Target, a YopX protein domain-containing protein from Cyanobacteriota (possibly one domain of it): MKTRTTNNISGCWLGTYWQAGQPIRFEATLVQGGSVVDGRILDANYLGESSMRGELLGHRIFFIKRYLTTSPNPIRYSGTLTEDGNYMCGHWRIGSFDSGRWEAYRGYDALSEELSVLVTTHPLIRAASIEDDVLEI

Starting antibody Fv: VH: QVQLVQSGAEVKKPGSSVKVSCKASGYTFTSYSDHWVRQAPGQGLEWMGEIFAGTGLTDYNQRFKGRVTITADESTSTAYMELSSLRSEDTAVYYCARFSSINGEKTVIWGQGTLVTVSS VL: DIVMTQTPLSLSVTPGQPASISCRSSQSLSDFDGDLNRHWYLQKPGQSPQLLIYEASNRASGVPDRFSGSGSGTDFTLKISRVEAEDVGVYYCMQDTYGPFTFGQGTKLEIK

This is the structural model for those sequences.
């Protein structure tokens, strides 16, 4: 890796995970500072909203997902980010028995799109120093 | 219905490597992960790591960091565990085990075990 | 690493009598009162391990109803209501909440 190349997965992601063969859609809003990733995930089912926290190390992502109100067990996500930075996929698991695959694509949400159109600015106002720290490594 | 058959016993010298295979027969089309667990003579069970079907992603016990490599060849339904820089304390029976959740039922299928003896 | 401590390490039981094995983890295995990541395995003499109880209290397929599991937080227990000769072997508790997954040191059950 060169000093100018930094992977950053901040933003909106649209994805699917599979549980017992059944697809479940989700949306994620991620914020990355250095290697640390934090965010919220909303499933398209009764499990609802969760928090996530993990790391992106090169092209490998690892995070723990925890539902805010519905399920106490941590869910471990592991995966790989593609070279263009627009697709992630991998597997999730709860303990040793329950596992499945997942995938996510960069996407928009309606609110982010509306803000971009109205102010003609990208969501650029954020901690640029965090990304500068990654670039110096 | 699914059986895991492991490669045969091995005798190795310190500093060498061993690669144990674990072949599944009676394959069913389900989501699963393959784990490796070892048991030194007269001792308990020690988890070494796992590999997930389809993605090939692995997770390792940090105790073995840098010495264990787990791979799979899905075309032959075979998983492999390679342990390098062998020491006498690596003498153990090495098991593969397939973990899955099928129709809500949790299952573990164990291989028969492979004795690896490291003699100095 | 999560240390799983079993007591007793050895148990000698007259056929027909009950047995109890305790397992304690070095820290809680969930942020809430969930018990889902604790399991019991039995290794009969000369055999590979086999799953006995999963997620604290659920019997694996083919396991007789004289086996039961319970517990929460750091403490959980395997009970055999009436020990039979086929129950001889080494019992291991196991956690899979946090990597690396860890087993207890084992409890050897003997008939006598």
């Amino acid at each position: 890796m060169k000093t100018r190349t930094t992977n950053n997965i901040s933003g909106c992601w649209l994805g699917t995970y599979w549980q017992a063969g059944q697809p479940i859609r989700f949306e994620a809003t991620l914020v990355q500072g250095g290697s640390v990733v934090d965010g919220r995930i909303l499933d398209a089912n009764y499990l609802g909203e969760s928090s996530m926290r993990g790391e992106l190390l090169g092209h490998r992502i690892f995070f723990i997902k925890r539902y805010l109100t519905t399920s106490p067990n941590p869910i471990r996500y592991s995966g790989t980010l593609t070279e263009d930075g627009n697709y992630m996929c991998g597997h999730w698991r709860i303990g040793s028995f329950d596992s499945g695959r997942w995938e996510a694509y960069r996407g928009y949400d309606a609110l982010s799109e509306e803000l971009s159109v109205l102010v003609t600015t990208h969501p650029l106002i954020r901690a640029a120093s965090i990304e500068d720290d990654v670039l110096e490594i | 219905q699914v059986q895991l058959v492991q490669s045969g016993a091995e005798v190795k010298k310190p500093g060498s490597s061993v690669k144990v295979s674990c072949k599944a027969s009676g394959y069913t089309f389900t989501s699963y992960s393959d784990h490796w667990v070892r048991q030194a003579p007269g001792q308990g069970l020690e988890w070494m790591g796992e590999i997930f079907a389809g993605t090939g992603l692995t997770d390792y016990n940090q105790r073995f960091k840098g010495r264990v490599t787990i791979t799979a060849d899905e075309s032959t339904s075979t998983a492999y565990m390679e342990l390098s820089s062998l020491r006498s304390e690596d003498t153990a029976v090495y098991y593969c085990a397939r973990f899955s959740s099928i129709n809500g039922e949790k299952t573990v299928i164990w291989g028969q075990g492979t004795l690896v003896t490291v003699s100095s | 690493d999560i240390v799983m401590t079993q007591t007793p390490l050895s148990l000698s039981v007259t056929p027909g009598q009950p047995a109890s094995i305790s397992c304690r983890s070095s820290q809680s295995l969930s942020d809430f009162d969930g018990d889902l990541n604790r399991h019991w395995y039995l290794q009969k003499p000369g055999q590979s391990p086999q799953l006995l109880i999963y997620e604290a209290s659920n019997r694996a397929s083919g396991v007789p109803d004289r086996f039961s599991g319970s517990g929460s937080g750091t403490d959980f227990t395997l009970k055999i209501s009436r020990v039979e000769a086929e129950d001889v072997g080494v019992y291991y508790c196991m956690q899979d909440t946090y990597g690396p997954f860890t087993f207890g040191q084992g409890t050897k059950l003997e008939i006598k």

The site comprised a patch of strands bearing Arg76, His91 and Arg93, plus the loops Ser71–Pro74 and Gly95–Phe97. Antibody residues are always marked heavy or light, and unmarked ones belong to the target. Numbering is sequential along each chain. All structures and outcomes here were computed, and none was measured.

Step 1 was heavy Val108→Tyr + light Glu55→Arg. The valine lay against Phe97, and the glutamate sat near the similarly charged Asp98. The variant was predicted to bind far more weakly than the start and had no reliable pose. Relieving charge repulsion looks sensible, but either larger side chain may have crowded Phe97.

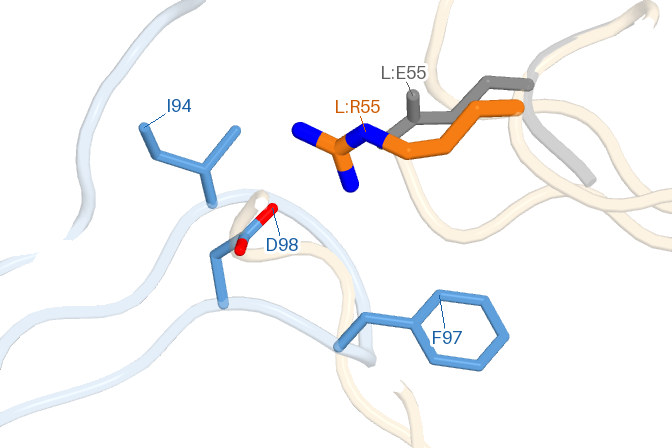
Light Glu55→Arg laid onto the earlier pose near Ile94, Phe97 and Asp98, with the old side chain gray, the new one orange and target residues blue. Throughout, dashed lines are the polar contacts of just the one model drawn; the text counts only contacts that most of the models share.

Step 2, heavy Glu50→Trp + heavy Ser101→Met, replaced a salt-bridge partner of Arg93 and a hydrogen-bond partner of Asp98. The modelled interaction got weaker, and the complex could not be placed with confidence. Losing either polar contact was a plausible cause.

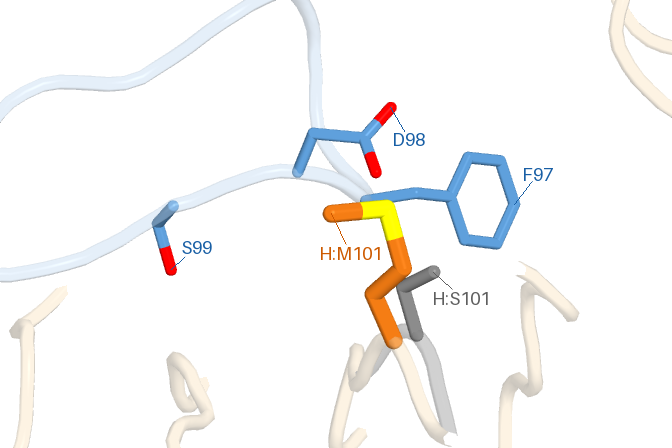
Heavy Ser101→Met overlaid on the earlier pose beside Phe97, Asp98 and Ser99.

Step 3 combined heavy Phe99→Tyr + light Asp31→Ile + light Tyr98→Asn. The phenylalanine contacted Ser96 and Phe97, the aspartate had no steady partner, and the tyrosine grazed Arg76. The set was predicted to be about neutral and was not kept. Heavy Tyr99 made the same contacts, suggesting that either ring could serve, while light Ile31 and light Asn98 only brushed Arg66 and Arg76, respectively.

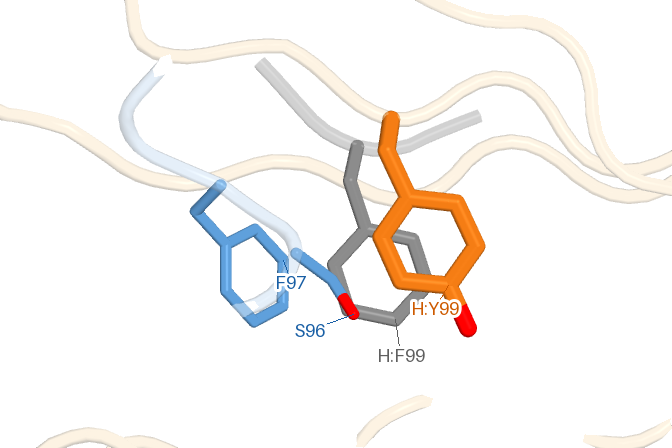
Heavy Phe99→Tyr with Ser96 and Phe97.

Step 4 was heavy Ser33→Tyr + light Asp31→Ile + light Asn37→Val. The serine skimmed Ser96 and the asparagine Gly95, while the aspartate was unengaged. These substitutions were expected to reduce affinity. No dependable pose emerged, though tyrosine may have been too large for the serine's place.

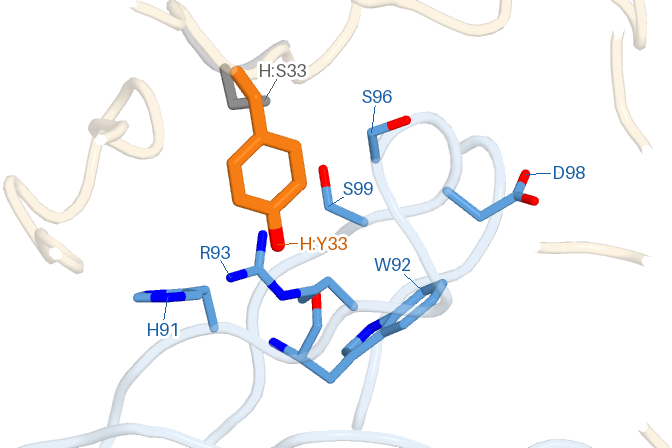
Heavy Ser33→Tyr overlaid on the earlier pose near His91, Arg93, Ser96 and Ser99.

Step 5 was heavy Leu57→Thr + light Asn37→Tyr + light Thr97→Leu. The leucine rested on Gly90 and His91, the asparagine skimmed Gly95, and the threonine's backbone hydrogen-bonded to Arg76. This variant was predicted to bind far more tightly and replaced the start as the working design.

Heavy Thr57 now hydrogen-bonded to His91 as well as touching it. Light Tyr37 hydrogen-bonded to Asn73 and lay against Asn73, Ile94 and Gly95. Light Leu97 kept the backbone bond and added contact with Pro74. A hydroxyl beside the histidine and fuller coverage of the loops could both have helped, but their shares could not be separated.

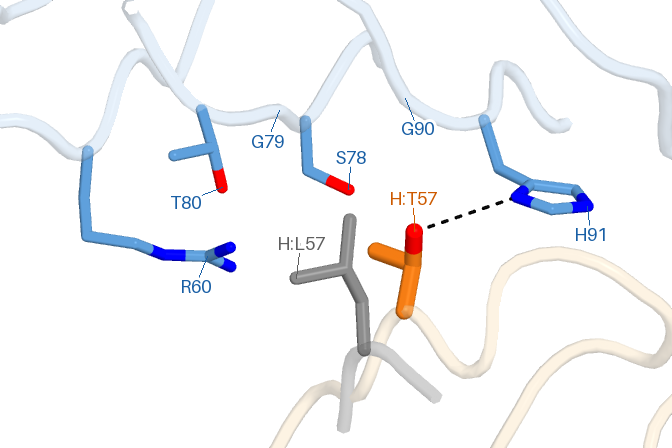
Heavy Leu57→Thr with Ser78, Gly79, Gly90 and His91.

Step 6 was light Phe32→Glu + light Leu97→Asp. The phenylalanine contacted Arg66 and Pro74, and the leucine touched Pro74 while its backbone bonded to Arg76. The pair was expected to enhance affinity and was carried forward. Light Glu32 lay against Pro72, and light Asp97 formed a salt bridge with Arg76 plus backbone hydrogen bonds to Arg76 and Arg93. Added negative charge may have suited this arginine-rich surface, although heavy Glu50 lost its bridge to Arg93.

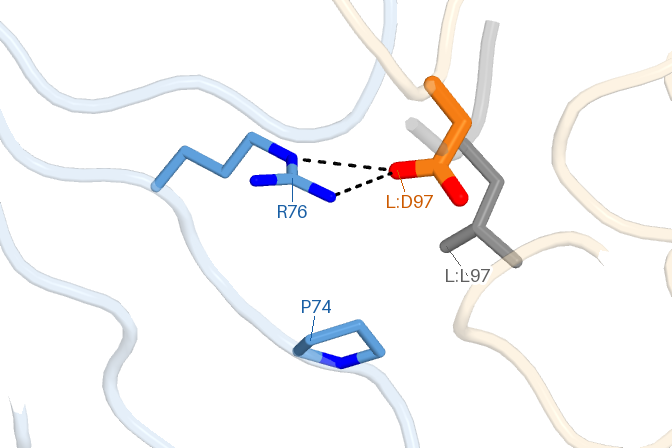
Light Leu97→Asp with Pro74 and Arg76.

Step 7, heavy Asp34→Ile + light Asp97→Leu, changed one aspartate with no steady target contact and another that bridged to Arg76. The modelled interaction got stronger, and both substitutions entered the working design. Light Leu97 again covered Pro74, while heavy Glu50 regained Arg93 and hydrogen-bonded to His91. Heavy Ile34 had no steady contact either, so any contribution was probably indirect, perhaps through support of the neighbouring loops. The Arg76 salt bridge appeared dispensable, but neither this step nor the previous one isolated light position 97.

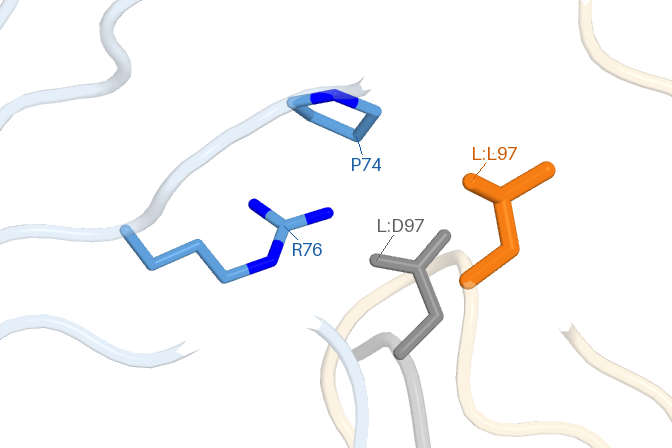
Light Asp97→Leu with Pro74 and Arg76.

Step 8 was heavy Asp59→Tyr + light Asp96→His. The first aspartate paired with Arg93. The second sat against Gly95 and Ser96, hydrogen-bonding to that serine's backbone and side chain. The variant was predicted to bind far worse and lacked a trustworthy pose. Bulky rings probably could not reproduce the bonds of these compact carboxylates.

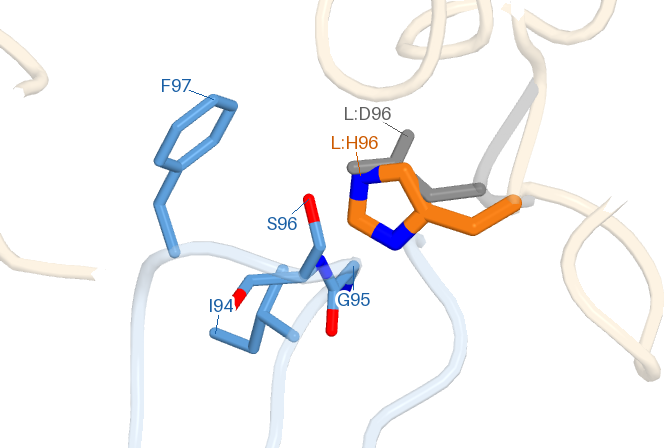
Light Asp96→His overlaid on the earlier pose beside Ile94 through Phe97.

In step 9, heavy Phe52→Leu + heavy Thr107→Ser, the original ring spanned His91, Ser99, Gly100 and Arg101, while the threonine grazed Phe97. The pair was predicted to be strongly deleterious. Heavy Leu52 no longer reached Ser99, and heavy Glu50 lost His91. Heavy Ser107 still grazed Phe97, so losing the broad, flat ring seemed the likelier cause.

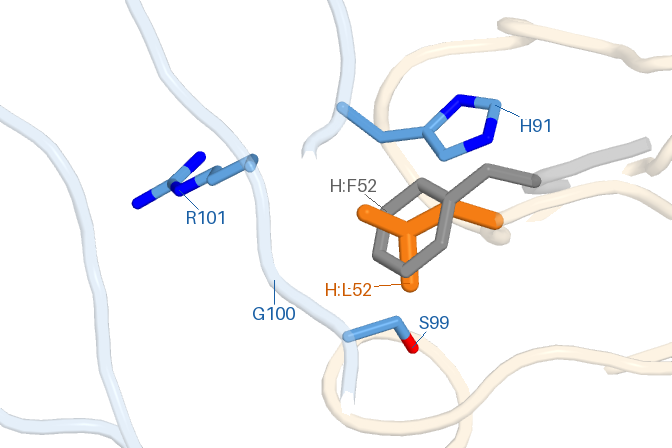
Heavy Phe52→Leu with His91, Ser99, Gly100 and Arg101.

Step 10 was heavy Glu50→Tyr + light Asp33→Leu. The glutamate engaged His91 and Arg93, and the aspartate rested on Pro72. The modelled interaction got much weaker, with no reliable placement. As in step 2, an aromatic at heavy position 50 could not supply the salt bridge, though both variants carried another substitution.

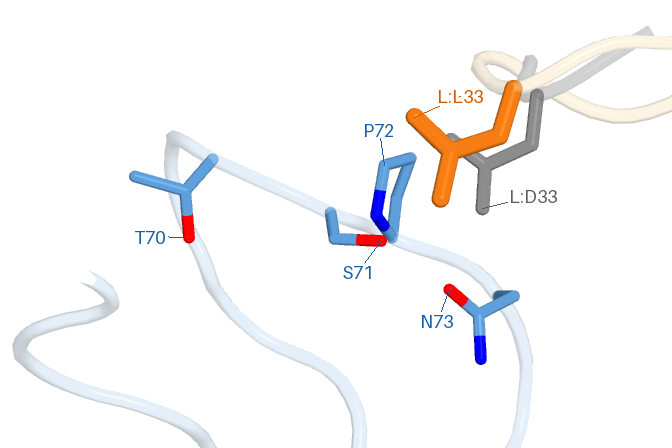
Light Asp33→Leu overlaid on the earlier pose beside Thr70 through Asn73.

Step 11 was heavy Thr57→Leu + heavy Ser101→Gln. The threonine lay over Gly79 and Gly90 and hydrogen-bonded to the backbone and side chain of His91. The serine touched Phe97, shared a backbone hydrogen bond with it, and bonded to Asp98. The change was expected to reduce affinity sharply. Heavy Leu57 retained only Gly90, and heavy Gln101 merely brushed Phe97 and Asp98. Short hydroxyl side chains apparently fitted these close approaches better.

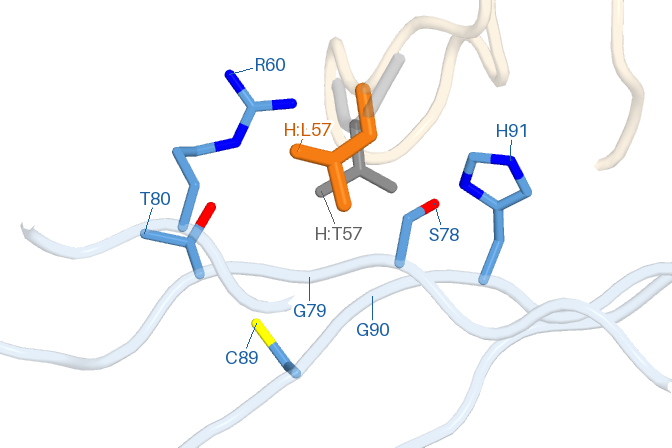
Heavy Thr57→Leu with Gly79, Gly90 and His91.

Step 12 combined heavy Asp59→Ser + light Tyr37→Asn + light Phe101→Ser. The aspartate paired with Arg93, the tyrosine covered Gly95, and the phenylalanine contacted Arg93, Gly95 and Ser96. The variant was predicted to bind more weakly. Heavy Ser59 had no steady partner, and both new light-chain residues made only glancing contacts. New hydrogen bonds from heavy Ser33 to Ser99 and heavy His35 to Ser96 apparently did not compensate.

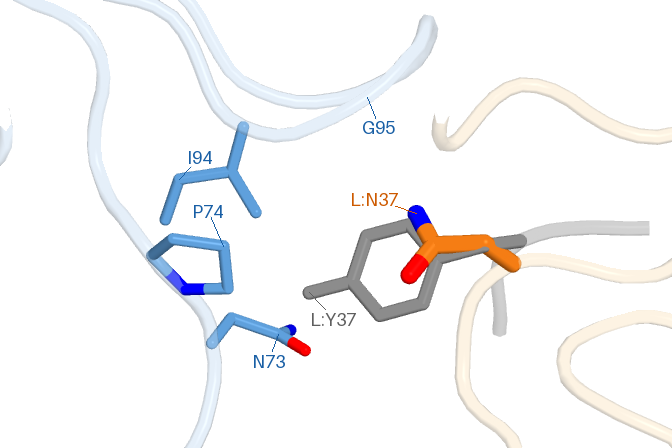
Light Tyr37→Asn with Asn73, Pro74, Ile94 and Gly95.

Step 13 was heavy Ser33→Ala + heavy Ser101→Arg. The first serine skimmed His91 and Ser99, and the second bonded to Phe97 and Asp98. Predicted binding was far worse. Heavy Ala33 made no steady contact, while heavy Arg101 formed a salt bridge with Asp98 but gave up Phe97. The charge pair may have been a poor exchange for a snug backbone fit.

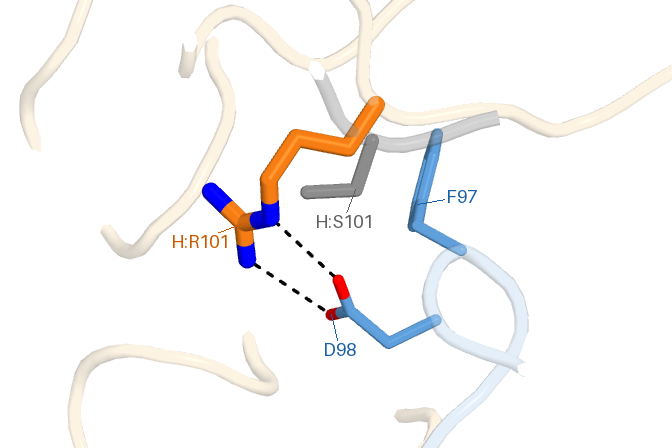
Heavy Ser101→Arg with Phe97 and Asp98.

Step 14 was heavy Phe52→Met + heavy Thr55→His + heavy Asp59→Ala. The ring covered His91 and Ser99 through Arg101, the threonine touched Gly90 and Arg101, and the aspartate paired with Arg93. The modelled interaction got far weaker, and the pose shifted. Heavy Met52 now met Leu47, heavy His55 met Tyr46, and heavy Ala59 had no steady partner. Removing several strand contacts together probably let the antibody slip.

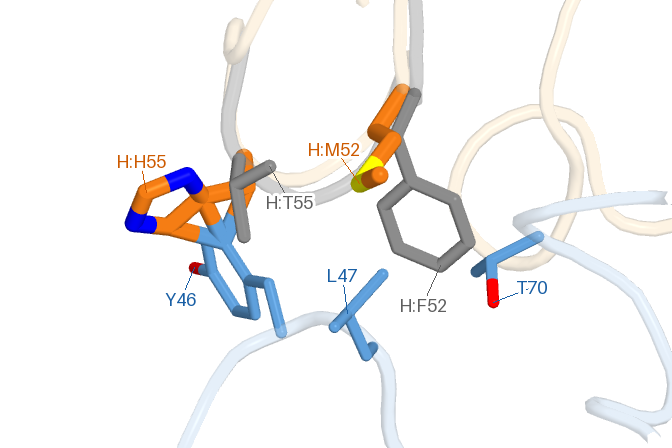
Heavy Phe52→Met + heavy Thr55→His near Tyr46, Leu47 and Thr70, with the old binder laid onto the new pose.

Step 15, heavy Thr57→Leu + light Tyr37→Asp, replaced the hydroxyl beside His91 and the ring over Gly95. The variant was predicted to bind much more weakly. Heavy Leu57 touched Ser78 and Gly90 without bonding to His91, and light Asp37 had no steady contact. As in step 11, heavy Glu50 also lost His91, suggesting that the contacts around this histidine were coupled.

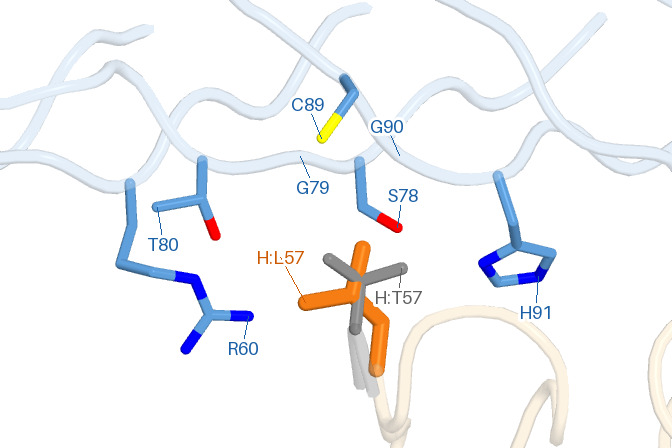
Heavy Thr57→Leu with Ser78, Gly90 and His91.

Step 16 was heavy Thr107→Phe + light Asp31→Leu. The threonine only grazed Phe97, and the aspartate skimmed Asn73 and Pro74. The pair was predicted to be strongly deleterious and gave no dependable pose. Those faint contacts did not explain so large a loss.

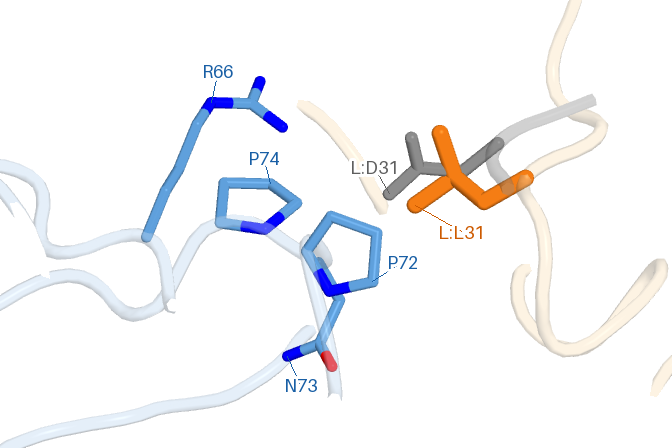
Light Asp31→Leu overlaid on the earlier pose near Arg66, Pro72, Asn73 and Pro74.

The best design overall was the working design from step 7, predicted to bind far better than the start, with a confidently modelled interface. It carried heavy Asp34→Ile + heavy Leu57→Thr + light Phe32→Glu + light Asn37→Tyr + light Thr97→Leu.

Its sequence: VH: QVQLVQSGAEVKKPGSSVKVSCKASGYTFTSYSIHWVRQAPGQGLEWMGEIFAGTGTTDYNQRFKGRVTITADESTSTAYMELSSLRSEDTAVYYCARFSSINGEKTVIWGQGTLVTVSS VL: DIVMTQTPLSLSVTPGQPASISCRSSQSLSDEDGDLYRHWYLQKPGQSPQLLIYEASNRASGVPDRFSGSGSGTDFTLKISRVEAEDVGVYYCMQDLYGPFTFGQGTKLEIK

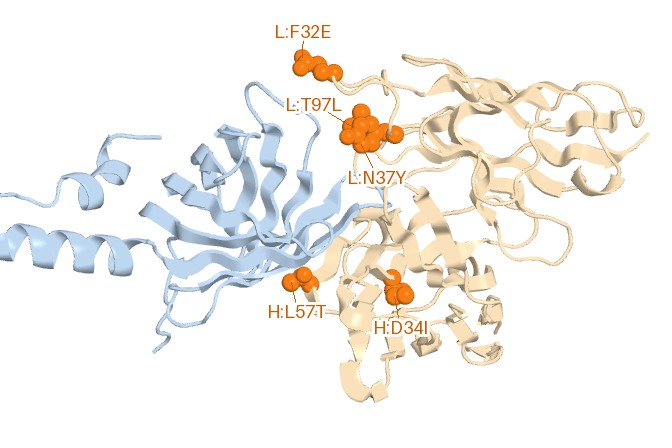
The whole final complex, with the target pale blue, the binder pale orange and side chains that differ from the start as orange spheres.

Since every step changed several residues, the preferences at individual positions remained inferences. Over the strands, the predictions favored threonine at heavy 57 for His91, an aromatic ring at heavy 52, and acids at heavy 50 and heavy 59 for Arg93. Around Gly95 and Ser96, they favored light Asp96 for hydrogen bonding and the rings of light Tyr37 and light Phe101 for coverage. Phe97 sat in a largely nonpolar pocket that included heavy Phe99, heavy Val108, light Leu51 and light Tyr54, while small heavy Ser101 and positive heavy Lys106 held Asp98.

The predictions disfavored variants that swapped the central acids for rings, shrank the contacting aromatics at heavy 52, light 37 or light 101, or added bulk at heavy 101, 107 or 108, even when the larger residue offered a new salt bridge.